Researcher: The target is a TF-B3 domain-containing protein from Dendrobium, possibly just one domain of it: MNGEWVLVAEKMLQASDLNTNQNRLLLRRCDAQKRLLPLLRQSELEAVMNSNGGLNIEISTANCDKVFEVQFKHWGSSKGFIFNGRGWRNLRSHFKEMLTEGNILRFYRFRGDGEREEGRDRKLQMRMVVVPSSEMMKAADILVSFRRKRPSAISAG

The starting minibinder is: MFDKKYQKKLKALAKMLKEALKNPGKTPEVVKKAREMAKEYFPGMDEEEGIEIILSIAYFEIKMEQ

The predicted pose of the binder on its target:
């Protein structure tokens, strides 16, 4: 029983998310409120909602072994939730070629070993996956758009 | 659990995908491998979503190997 991956946030990248002067990813409110906040212990929730520095969480990708310590924070005046901090800046810089406007970021948590049973355990950990924009996925649309609607009619016009 | 075995499979898949992007006749082999990896490394995920995720990861693996 190895566990399973659960989607906890999804965002189509916009120009403001890639602006180096703003240095933040603005999350959808529904993702933050319905999927991320319920994963937090009470002290962690207080850090997100009330701490100046927010909550440090760990984000990695399936493409490398690097782990980025990113801040997760409620931005009170805007009523939004963001990922920010030096870890987000470093992540964005490291994956600059993957992080372009229109690509979709999906954040998954692994349910299993990372169930976060006690306070002596690990920080909240998530895996980020970048899904290419439709323009970048022309060939991937052929590969992934696995449509059996025309199984043997490929040669038919 | 993305261990050394996963990394080897991912690099192999990325190489296959790079070739299939130039030679569409290689597409069925790539999709079959991606499906196998999706079942192994993203258990519980919808099959088509898992294939999409694996191929997305492989696509960017090509980009990052430069």
């Amino acid at each position: 029983m190895n566990g399973e991956w659960v989607l906890v946030a999804e965002k189509m990248l916009q120009a403001s998310d890639l602006n180096t002067n703003q240095n933040r990813l603005l999350l959808r409110r529904c993702d933050a409120q319905k999927r991320l906040l319920p994963l937090l212990r009470q002290s962690e929730l207080e850090a997100v909602m009330n701490s100046n520095g927010g909550l440090n969480i760990e984000i990695s990708t399936a493409n490398c072994d690097k782990v980025f310590e990113v801040q997760f924070k409620h931005w009170g005046s805007s009523k939004g939730f963001i990922f920010n901090g030096r870890g987000w800046r470093n992540l964005r810089s490291h994956f600059k070629e993957m992080l372009t406007e229109g690509n979709i970021l999906r954040f998954y948590r692994f349910r299993g070993d990372g169930e976060r049973e006690e306070g002596r355990d690990r920080k909240l950990q998530m895996r980020m996956v970048v899904v290419p924009s439709s323009e970048m996925m022309k060939a991937a649309d052929i590969l992934v758009s696995f449509r059996r609607k025309r199984p043997s009619a490929i040669s038919a016009g | 659990m993305f261990d050394k075995k996963y990394q080897k499979k991912l690099k192999a898949l990325a190489k296959m995908l790079k070739e299939a992007l130039k030679n569409p006749g290689k597409t069925p082999e790539v999709v079959k491998k991606a499906r196998e990896m999706a079942k192994e490394y993203f258990p519980g995920m919808d099959e088509e979503e898992g294939i999409e995720i694996i191929l997305s990861i492989a696509y960017f693996e090509i980009k990052m190997e430069q």

Modeller: All structures and effects on binding here are computed, not measured.

Researcher: What do E49D and E52Y do? In the binder's third helix, both glutamates form salt bridges with target Arg106, and Glu49 also hydrogen-bonds to target Tyr108.

Modeller: They are predicted to be severely damaging, and no reliable binding pose emerges. Shortening one acid and replacing the other with a bulky ring may break both links to Arg106. The starting design stays.

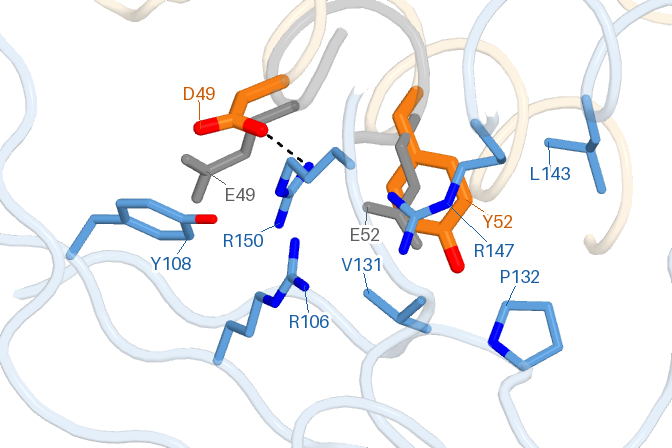
E49D and E52Y near target Arg106 and Tyr108, with old side chains gray, new ones orange and target residues blue. Each close-up shows one of several predicted models, with close polar atoms joined by dashes; a bond that most other predictions lack is treated as absent in the text.

Researcher: And I53Y with K63R? In that same helix, Ile53 rests on target Tyr108 and Val129, while Lys63 grazes target Glu97.

Modeller: The pair is expected to reduce affinity. Tyr53 keeps both contacts and adds target Trp5, and Arg63 still grazes Glu97. The contacts don't explain the loss, though the ring may crowd the site.

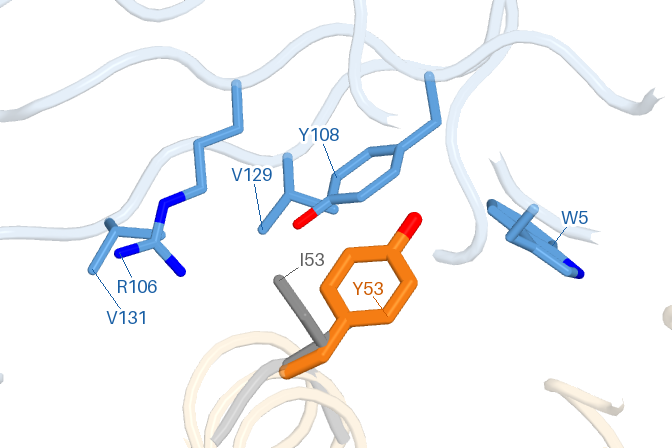
I53Y beside target Trp5, Tyr108 and Val129.

Researcher: What about Y6W and L10Y in the first helix? Tyr6 lies against target Ala62 and hydrogen-bonds to its backbone; Leu10 brushes target Ala62 and Asn63.

Modeller: Binding is predicted to weaken sharply, with no dependable pose. Two larger side chains may not fit beside this target loop.

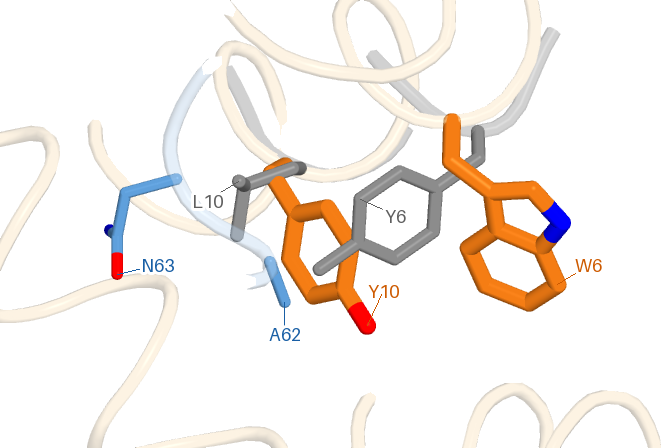
Y6W and L10Y laid onto the earlier design's pose, near target Ala62 and Asn63.

Researcher: How do F42L and Y59F fare? Loop residue Phe42 contacts target Trp5, and Tyr59, in the third helix, contacts target Pro132 and Met136.

Modeller: They are predicted to be neutral and aren't kept. The pose shifts, but both retain their partners, and Phe59 adds target Met98 and Met137. Nonpolar packing seems sufficient here.

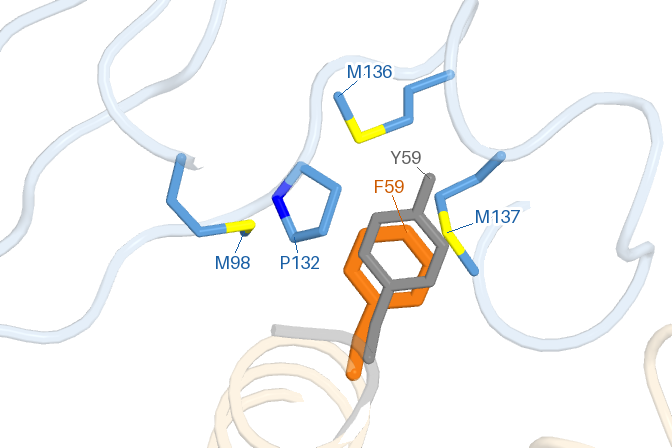
Y59F among target Met98, Pro132, Met136 and Met137.

Researcher: Suppose E49D comes with F2M? Phe2, near the binder's N-terminus, sits against target Ala62 and Arg127, while Glu49 holds target Arg106 and Tyr108.

Modeller: That is expected to hurt. Met2 keeps only Ala62, and Asp49 has no stable partner, probably because it is one carbon shorter.

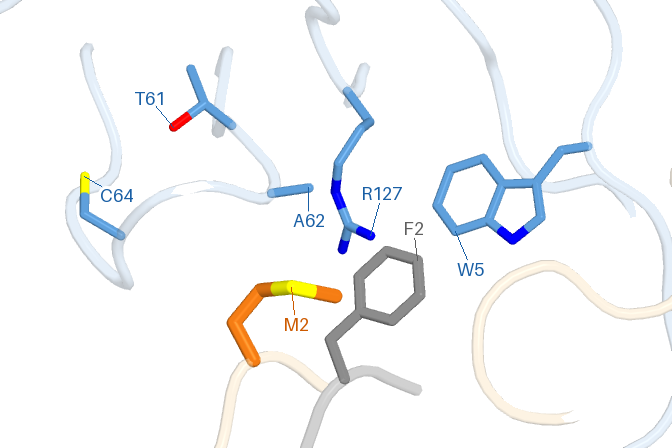
F2M near target Ala62 and Arg127.

Researcher: Take E49R, L55S, E61R and M64E, all in the third helix. Glu49 pairs with target Arg106, Leu55 contacts target Leu143, Glu61 hydrogen-bonds to target Asn63, and Met64 lies on target Phe95 and Met98.

Modeller: The set is predicted to be deleterious. The pose moves, and Arg49 sits near the like charge of Arg106. Ser55 and Glu64 give up most of the nonpolar packing, though Arg61 bonds to Asn63's backbone. Repulsion and lost packing could both contribute.

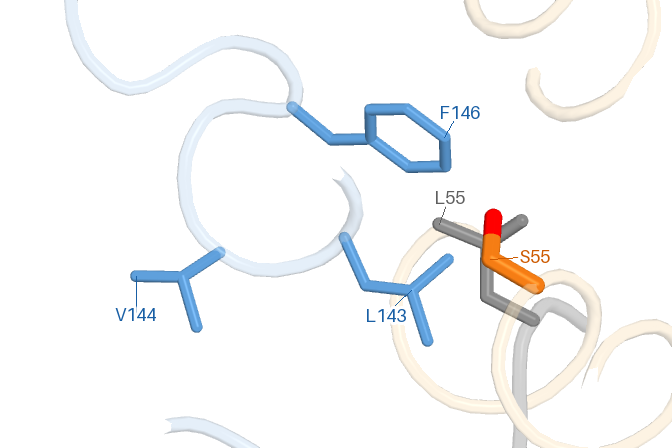
L55S beside target Leu143, Val144 and Phe146.

Researcher: What happens with F2N, L21R, E48L and F60Y? Phe2 contacts target Ala62 and Arg127, and first-helix Leu21 contacts target Ala139. In the third helix, Glu48 skims target Phe146, and Phe60 nestles among target Met98, Val130 and Pro132.

Modeller: Affinity is expected to drop steeply, and no pose is trustworthy. Three nonpolar side chains gain polar groups, which may disrupt packing, but none can be singled out.

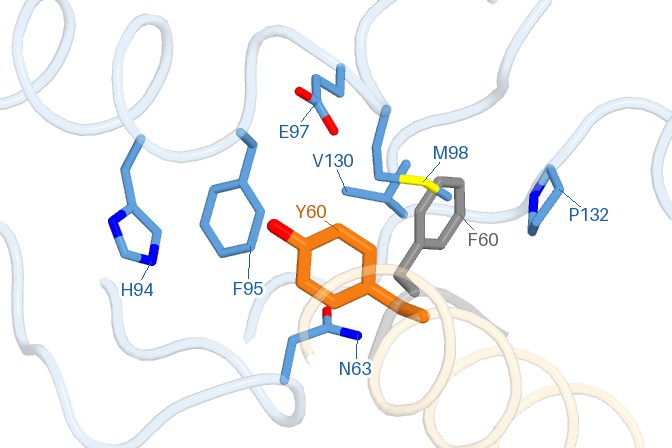
F60Y near target Met98, Val130 and Pro132.

Researcher: And E49N with F60L, changing the acid at target Arg106 and the ring at target Met98, Val130 and Pro132?

Modeller: These are predicted to weaken binding. Uncharged Asn49 hardly reaches Arg106, and binder Glu52 loses its salt bridge too. Leu60 keeps Met98 but trades Val130 and Pro132 for target Met136. Either mutation could be responsible.

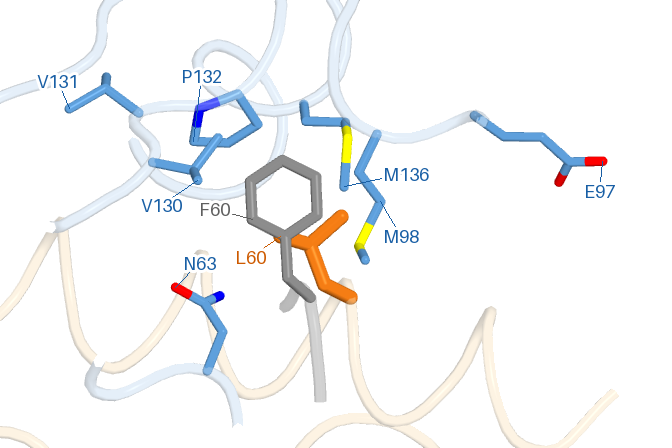
F60L among target Met98, Val130, Pro132 and Met136.

Researcher: How about L21V and M64F? Leu21 touches target Ala139, and Met64 touches target Phe95 and Met98.

Modeller: The model expects them to hurt, so the starting design remains the best design so far. Val21 makes no lasting contact, and Phe64 exchanges Phe95 for target Glu97. Valine may be too short, or the ring less adaptable than methionine.

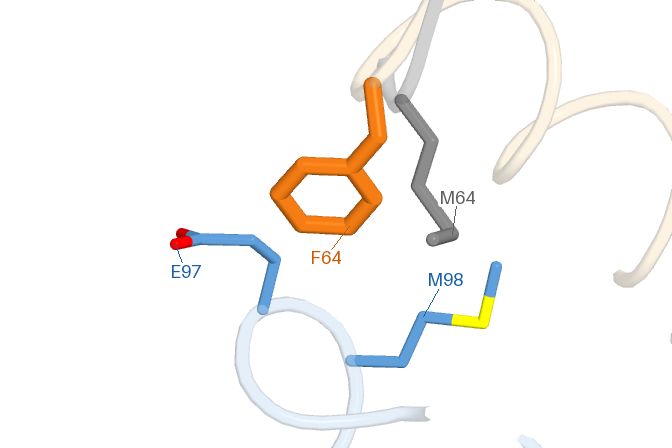
M64F near target Glu97 and Met98, with the old binder laid onto the new pose.

Researcher: What if E49D accompanies E61D? Those glutamates bond to target Arg106 and Tyr108, and to target Asn63, respectively.

Modeller: Reduced affinity is expected. Asp49 manages the salt bridge this time but misses Tyr108, and Asp61 loses Asn63. With charge unchanged, reach is the likely issue.

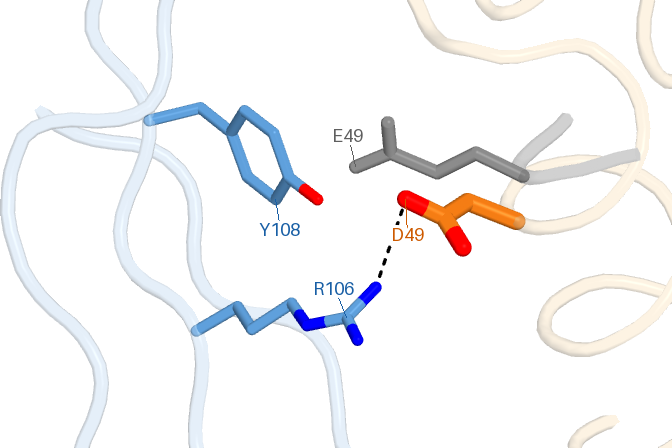
E49D beside target Arg106 and Tyr108.

Researcher: What do Y6F and L21M do? Tyr6 packs against and hydrogen-bonds to target Ala62, and Leu21 contacts target Ala139.

Modeller: They are predicted to be beneficial, making this the best design so far. Phe6 still rests on Ala62, while binder Gln7 now bonds to that backbone and touches target Cys64. Met21 only brushes Ala139. The gain may come from a closer fit along the Ala62 loop.

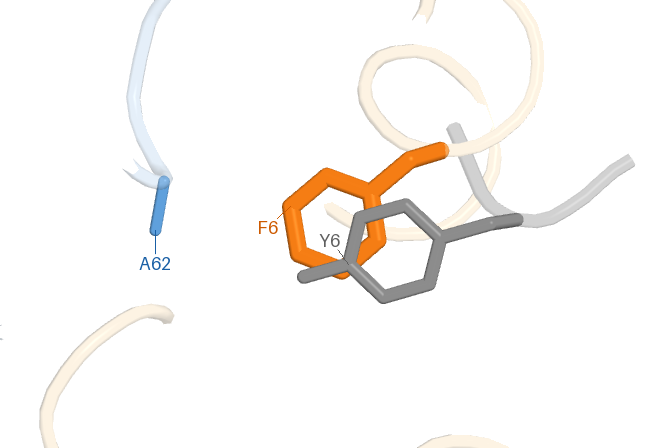
Y6F against target Ala62.

Researcher: On that background, consider Q7K, E19K, T27K and I53A. Gln7 contacts target Ala62 and Cys64, while first-helix Glu19 has no regular partner. Second-helix Thr27 grazes target Phe146, and Ile53 lies on target Tyr108 and Val129.

Modeller: Together they are expected to enhance affinity, and all four carry forward. Lys27 forms a salt bridge and a backbone hydrogen bond with target Asp141, and touches target Leu143. Lys7 skims target Asp65, Lys19 stays free, and Ala53 keeps only Val129. The new charge pair is a plausible cause, but it isn't isolated.

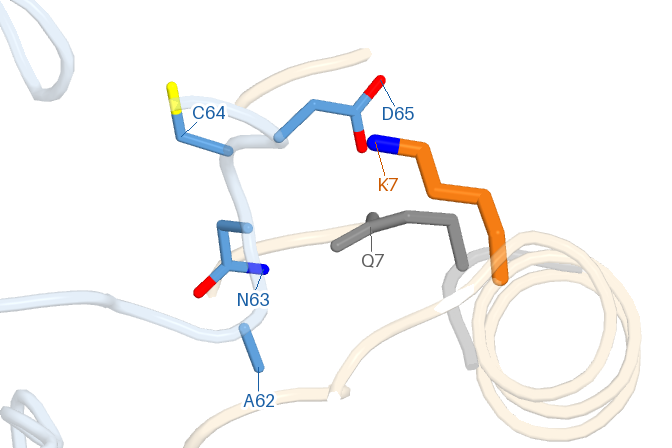
Q7K near target Ala62, Asn63, Cys64 and Asp65.

Researcher: And F2Y with E48R? Phe2 now contacts target Thr61, Ala62 and Arg127, and Glu48 rests on target Phe146.

Modeller: They are predicted to be tolerated, without a gain, so neither is kept. Tyr2 moves to target Cys64 and Asp65, and Arg48 bonds to the backbone of target Ser145. The new contacts may simply offset the old.

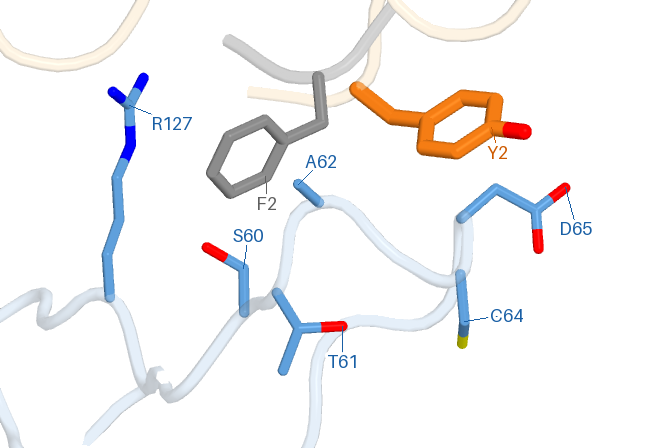
F2Y near target Thr61, Ala62, Cys64, Asp65 and Arg127.

Researcher: What about K7D and E48N? Lys7 lightly touches target Asp65, and Glu48 contacts target Phe146.

Modeller: That combination is predicted to be damaging. Asn48 retains Phe146, but Asp7 finds no partner, and binder Lys27 loses its backbone bond to target Asp141. An acid near Asp65 may be repelled.

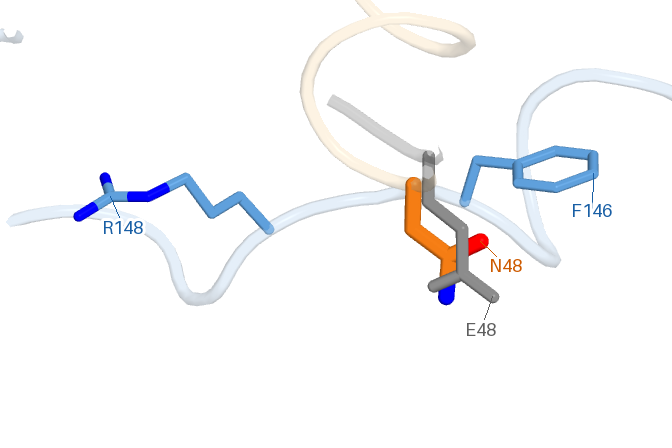
E48N near target Phe146 and Arg148.

Researcher: How do Y41A and E52S compare? Second-helix Tyr41 has a backbone hydrogen bond with target Arg127. Glu52 forms salt bridges with target Arg106 and Arg147 and touches target Phe146.

Modeller: Little change in affinity is expected, and they aren't adopted. Ala41 keeps the backbone bond, which needs no ring. Ser52 makes no consistent contact, suggesting that the salt bridges at 52 are dispensable.

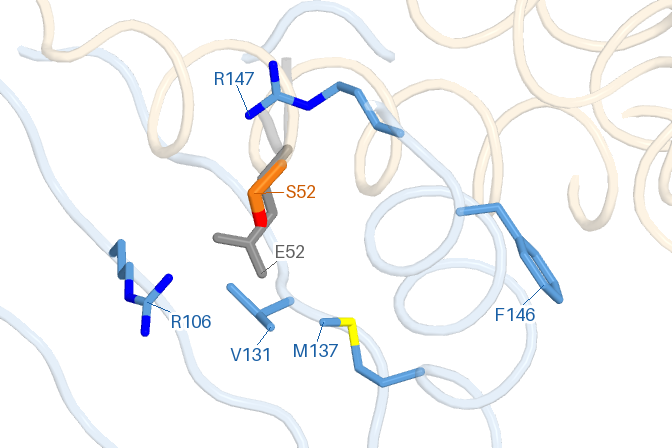
E52S near target Arg106, Phe146 and Arg147.

Researcher: Then E49A and E52D? Glu49 packs against and hydrogen-bonds to target Tyr108, while Glu52 pairs with target Arg106 and Arg147.

Modeller: Weaker binding is predicted. Ala49 loses contact, Asp52 just grazes target Ser145 and Arg147, and binder Lys27 lets go of target Asp141. Since serine at 52 seemed acceptable, losing Glu49 is the likelier cause.

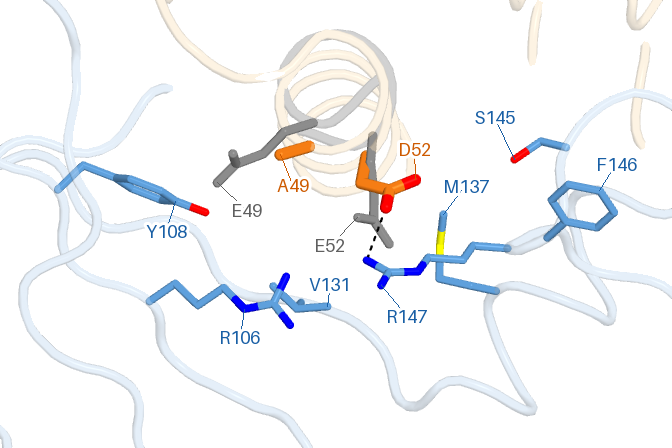
E49A and E52D near target Arg106, Tyr108, Ser145 and Arg147.

Researcher: What of E52Q and I57V? Glu52 has those two salt bridges. Third-helix Ile57 contacts target Ala62 and Val129, with a backbone hydrogen bond to target Asn63.

Modeller: These are predicted to be advantageous and give the best design so far. Gln52 hydrogen-bonds to the backbones of target Ile142 and Val144, while Val57 retains isoleucine's contacts. Unlike a carboxylate, an amide can both donate and accept hydrogen bonds, which may suit exposed backbone. Valine could contribute too.

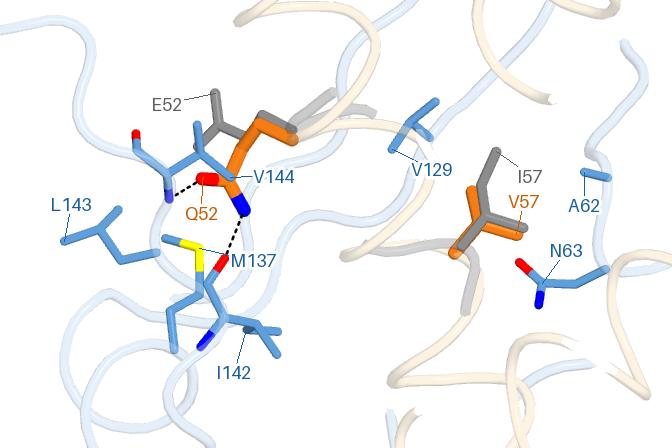
E52Q and I57V with target Ala62, Asn63, Val129, Ile142 and Val144.

Researcher: What follows from K7R, E48D, Y59M and F60I? Lys7 now bonds to target Asn63's backbone, and Glu48 skims the target loop around Phe146. Tyr59 contacts target Pro132, Met136, Ala140 and Ile142; Phe60 contacts target Phe95, Met98, Val130 and Pro132.

Modeller: The net effect is predicted to be neutral, so they aren't retained. Arg7 adds a salt bridge with target Asp65, and Asp48 touches target Arg147. Met59 keeps Pro132 and Met136, while Ile60 swaps Met98 for Asn63. Gains at 7 may balance lost packing.

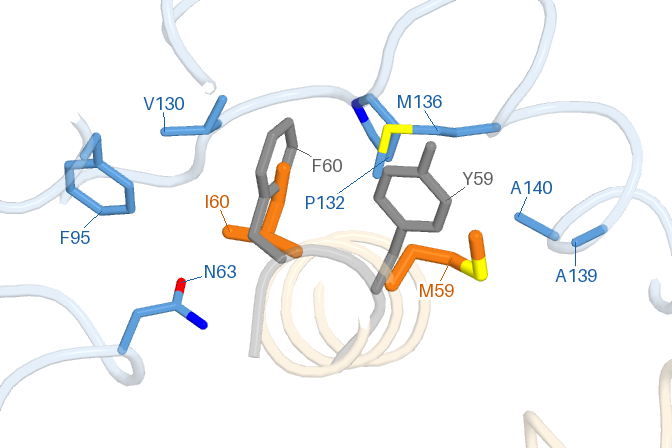
Y59M and F60I among target Phe95, Val130, Pro132 and Met136.

Researcher: And F42Y with F60Y? Phe42 lies against target Trp5, Tyr108, Arg127 and Val129, and Phe60 against target Phe95, Met98, Val130 and Pro132.

Modeller: They are expected to reduce affinity greatly. Tyr42 loses Tyr108 and Val129. Tyr60 loses Phe95, although it gains target Met136 and a hydrogen bond to target Asn103. Hydroxyls may be costly in these largely nonpolar sites. Both designs with Tyr60 fare very poorly, but neither isolates it.

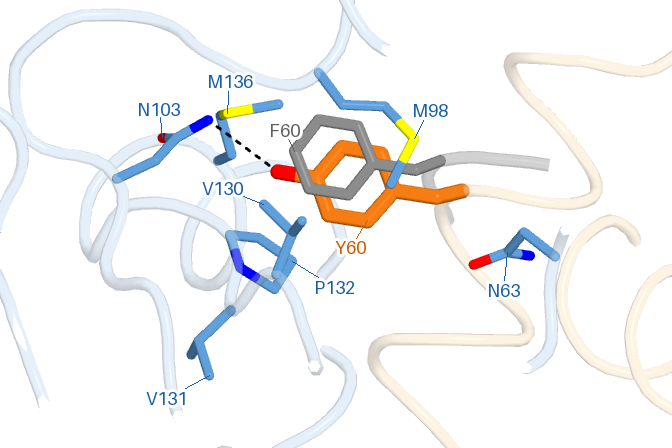
F60Y near target Met98, Asn103, Val130 and Pro132.

Researcher: Which design is best overall?

Modeller: The one combining Y6F, Q7K, E19K, L21M, T27K, E52Q, I53A and I57V. It has a confidently modelled interface and is predicted to bind far more strongly than the starting design.

Its sequence is: MFDKKFKKKLKALAKMLKKAMKNPGKKPEVVKKAREMAKEYFPGMDEEEGIQAILSVAYFEIKMEQ

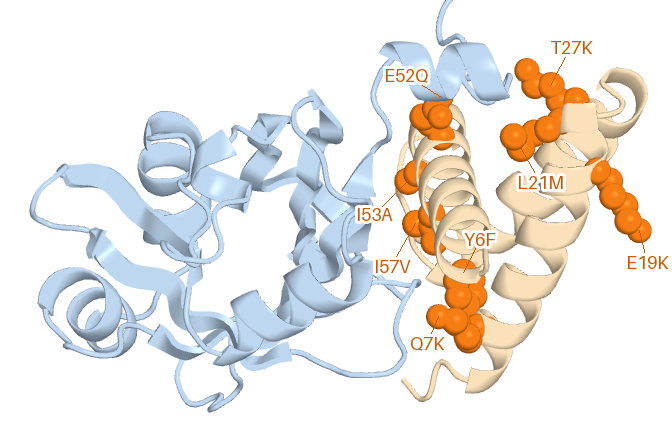
The final complex, with the target pale blue, the binder pale orange and side chains that differ from the start as orange spheres.

Researcher: What does this target want from a binder?

Modeller: The predictions favor nonpolar packing bordered by polar groups with enough reach, although mutations came in groups, so individual preferences are inferred.

Binder Phe42 covers the target's Trp5, Tyr108 and Val129, with small Ala53 and Val57 also on Val129. Phe60 and Met64 cover target Phe95 and Met98, and Tyr59 covers Pro132 and Met136. Leucine at 42, phenylalanine or methionine at 59, and isoleucine at 60 appear acceptable.

Among polar positions, the predictions favor Glu49 for target Tyr108, since every design replacing it does worse. They also favor Gln52 for the Ile142 and Val144 backbones, Lys27 for Asp141, and Glu61 for Asn63. Beside the target's Ala62 loop, Phe6 and a basic residue at 7 suit the model.

The predictions argue against shortening the acids at 49 and 61, an acid at 7, bulkier rings at 6, 10, 52, 53 and 64, and tyrosine at 42 and 60.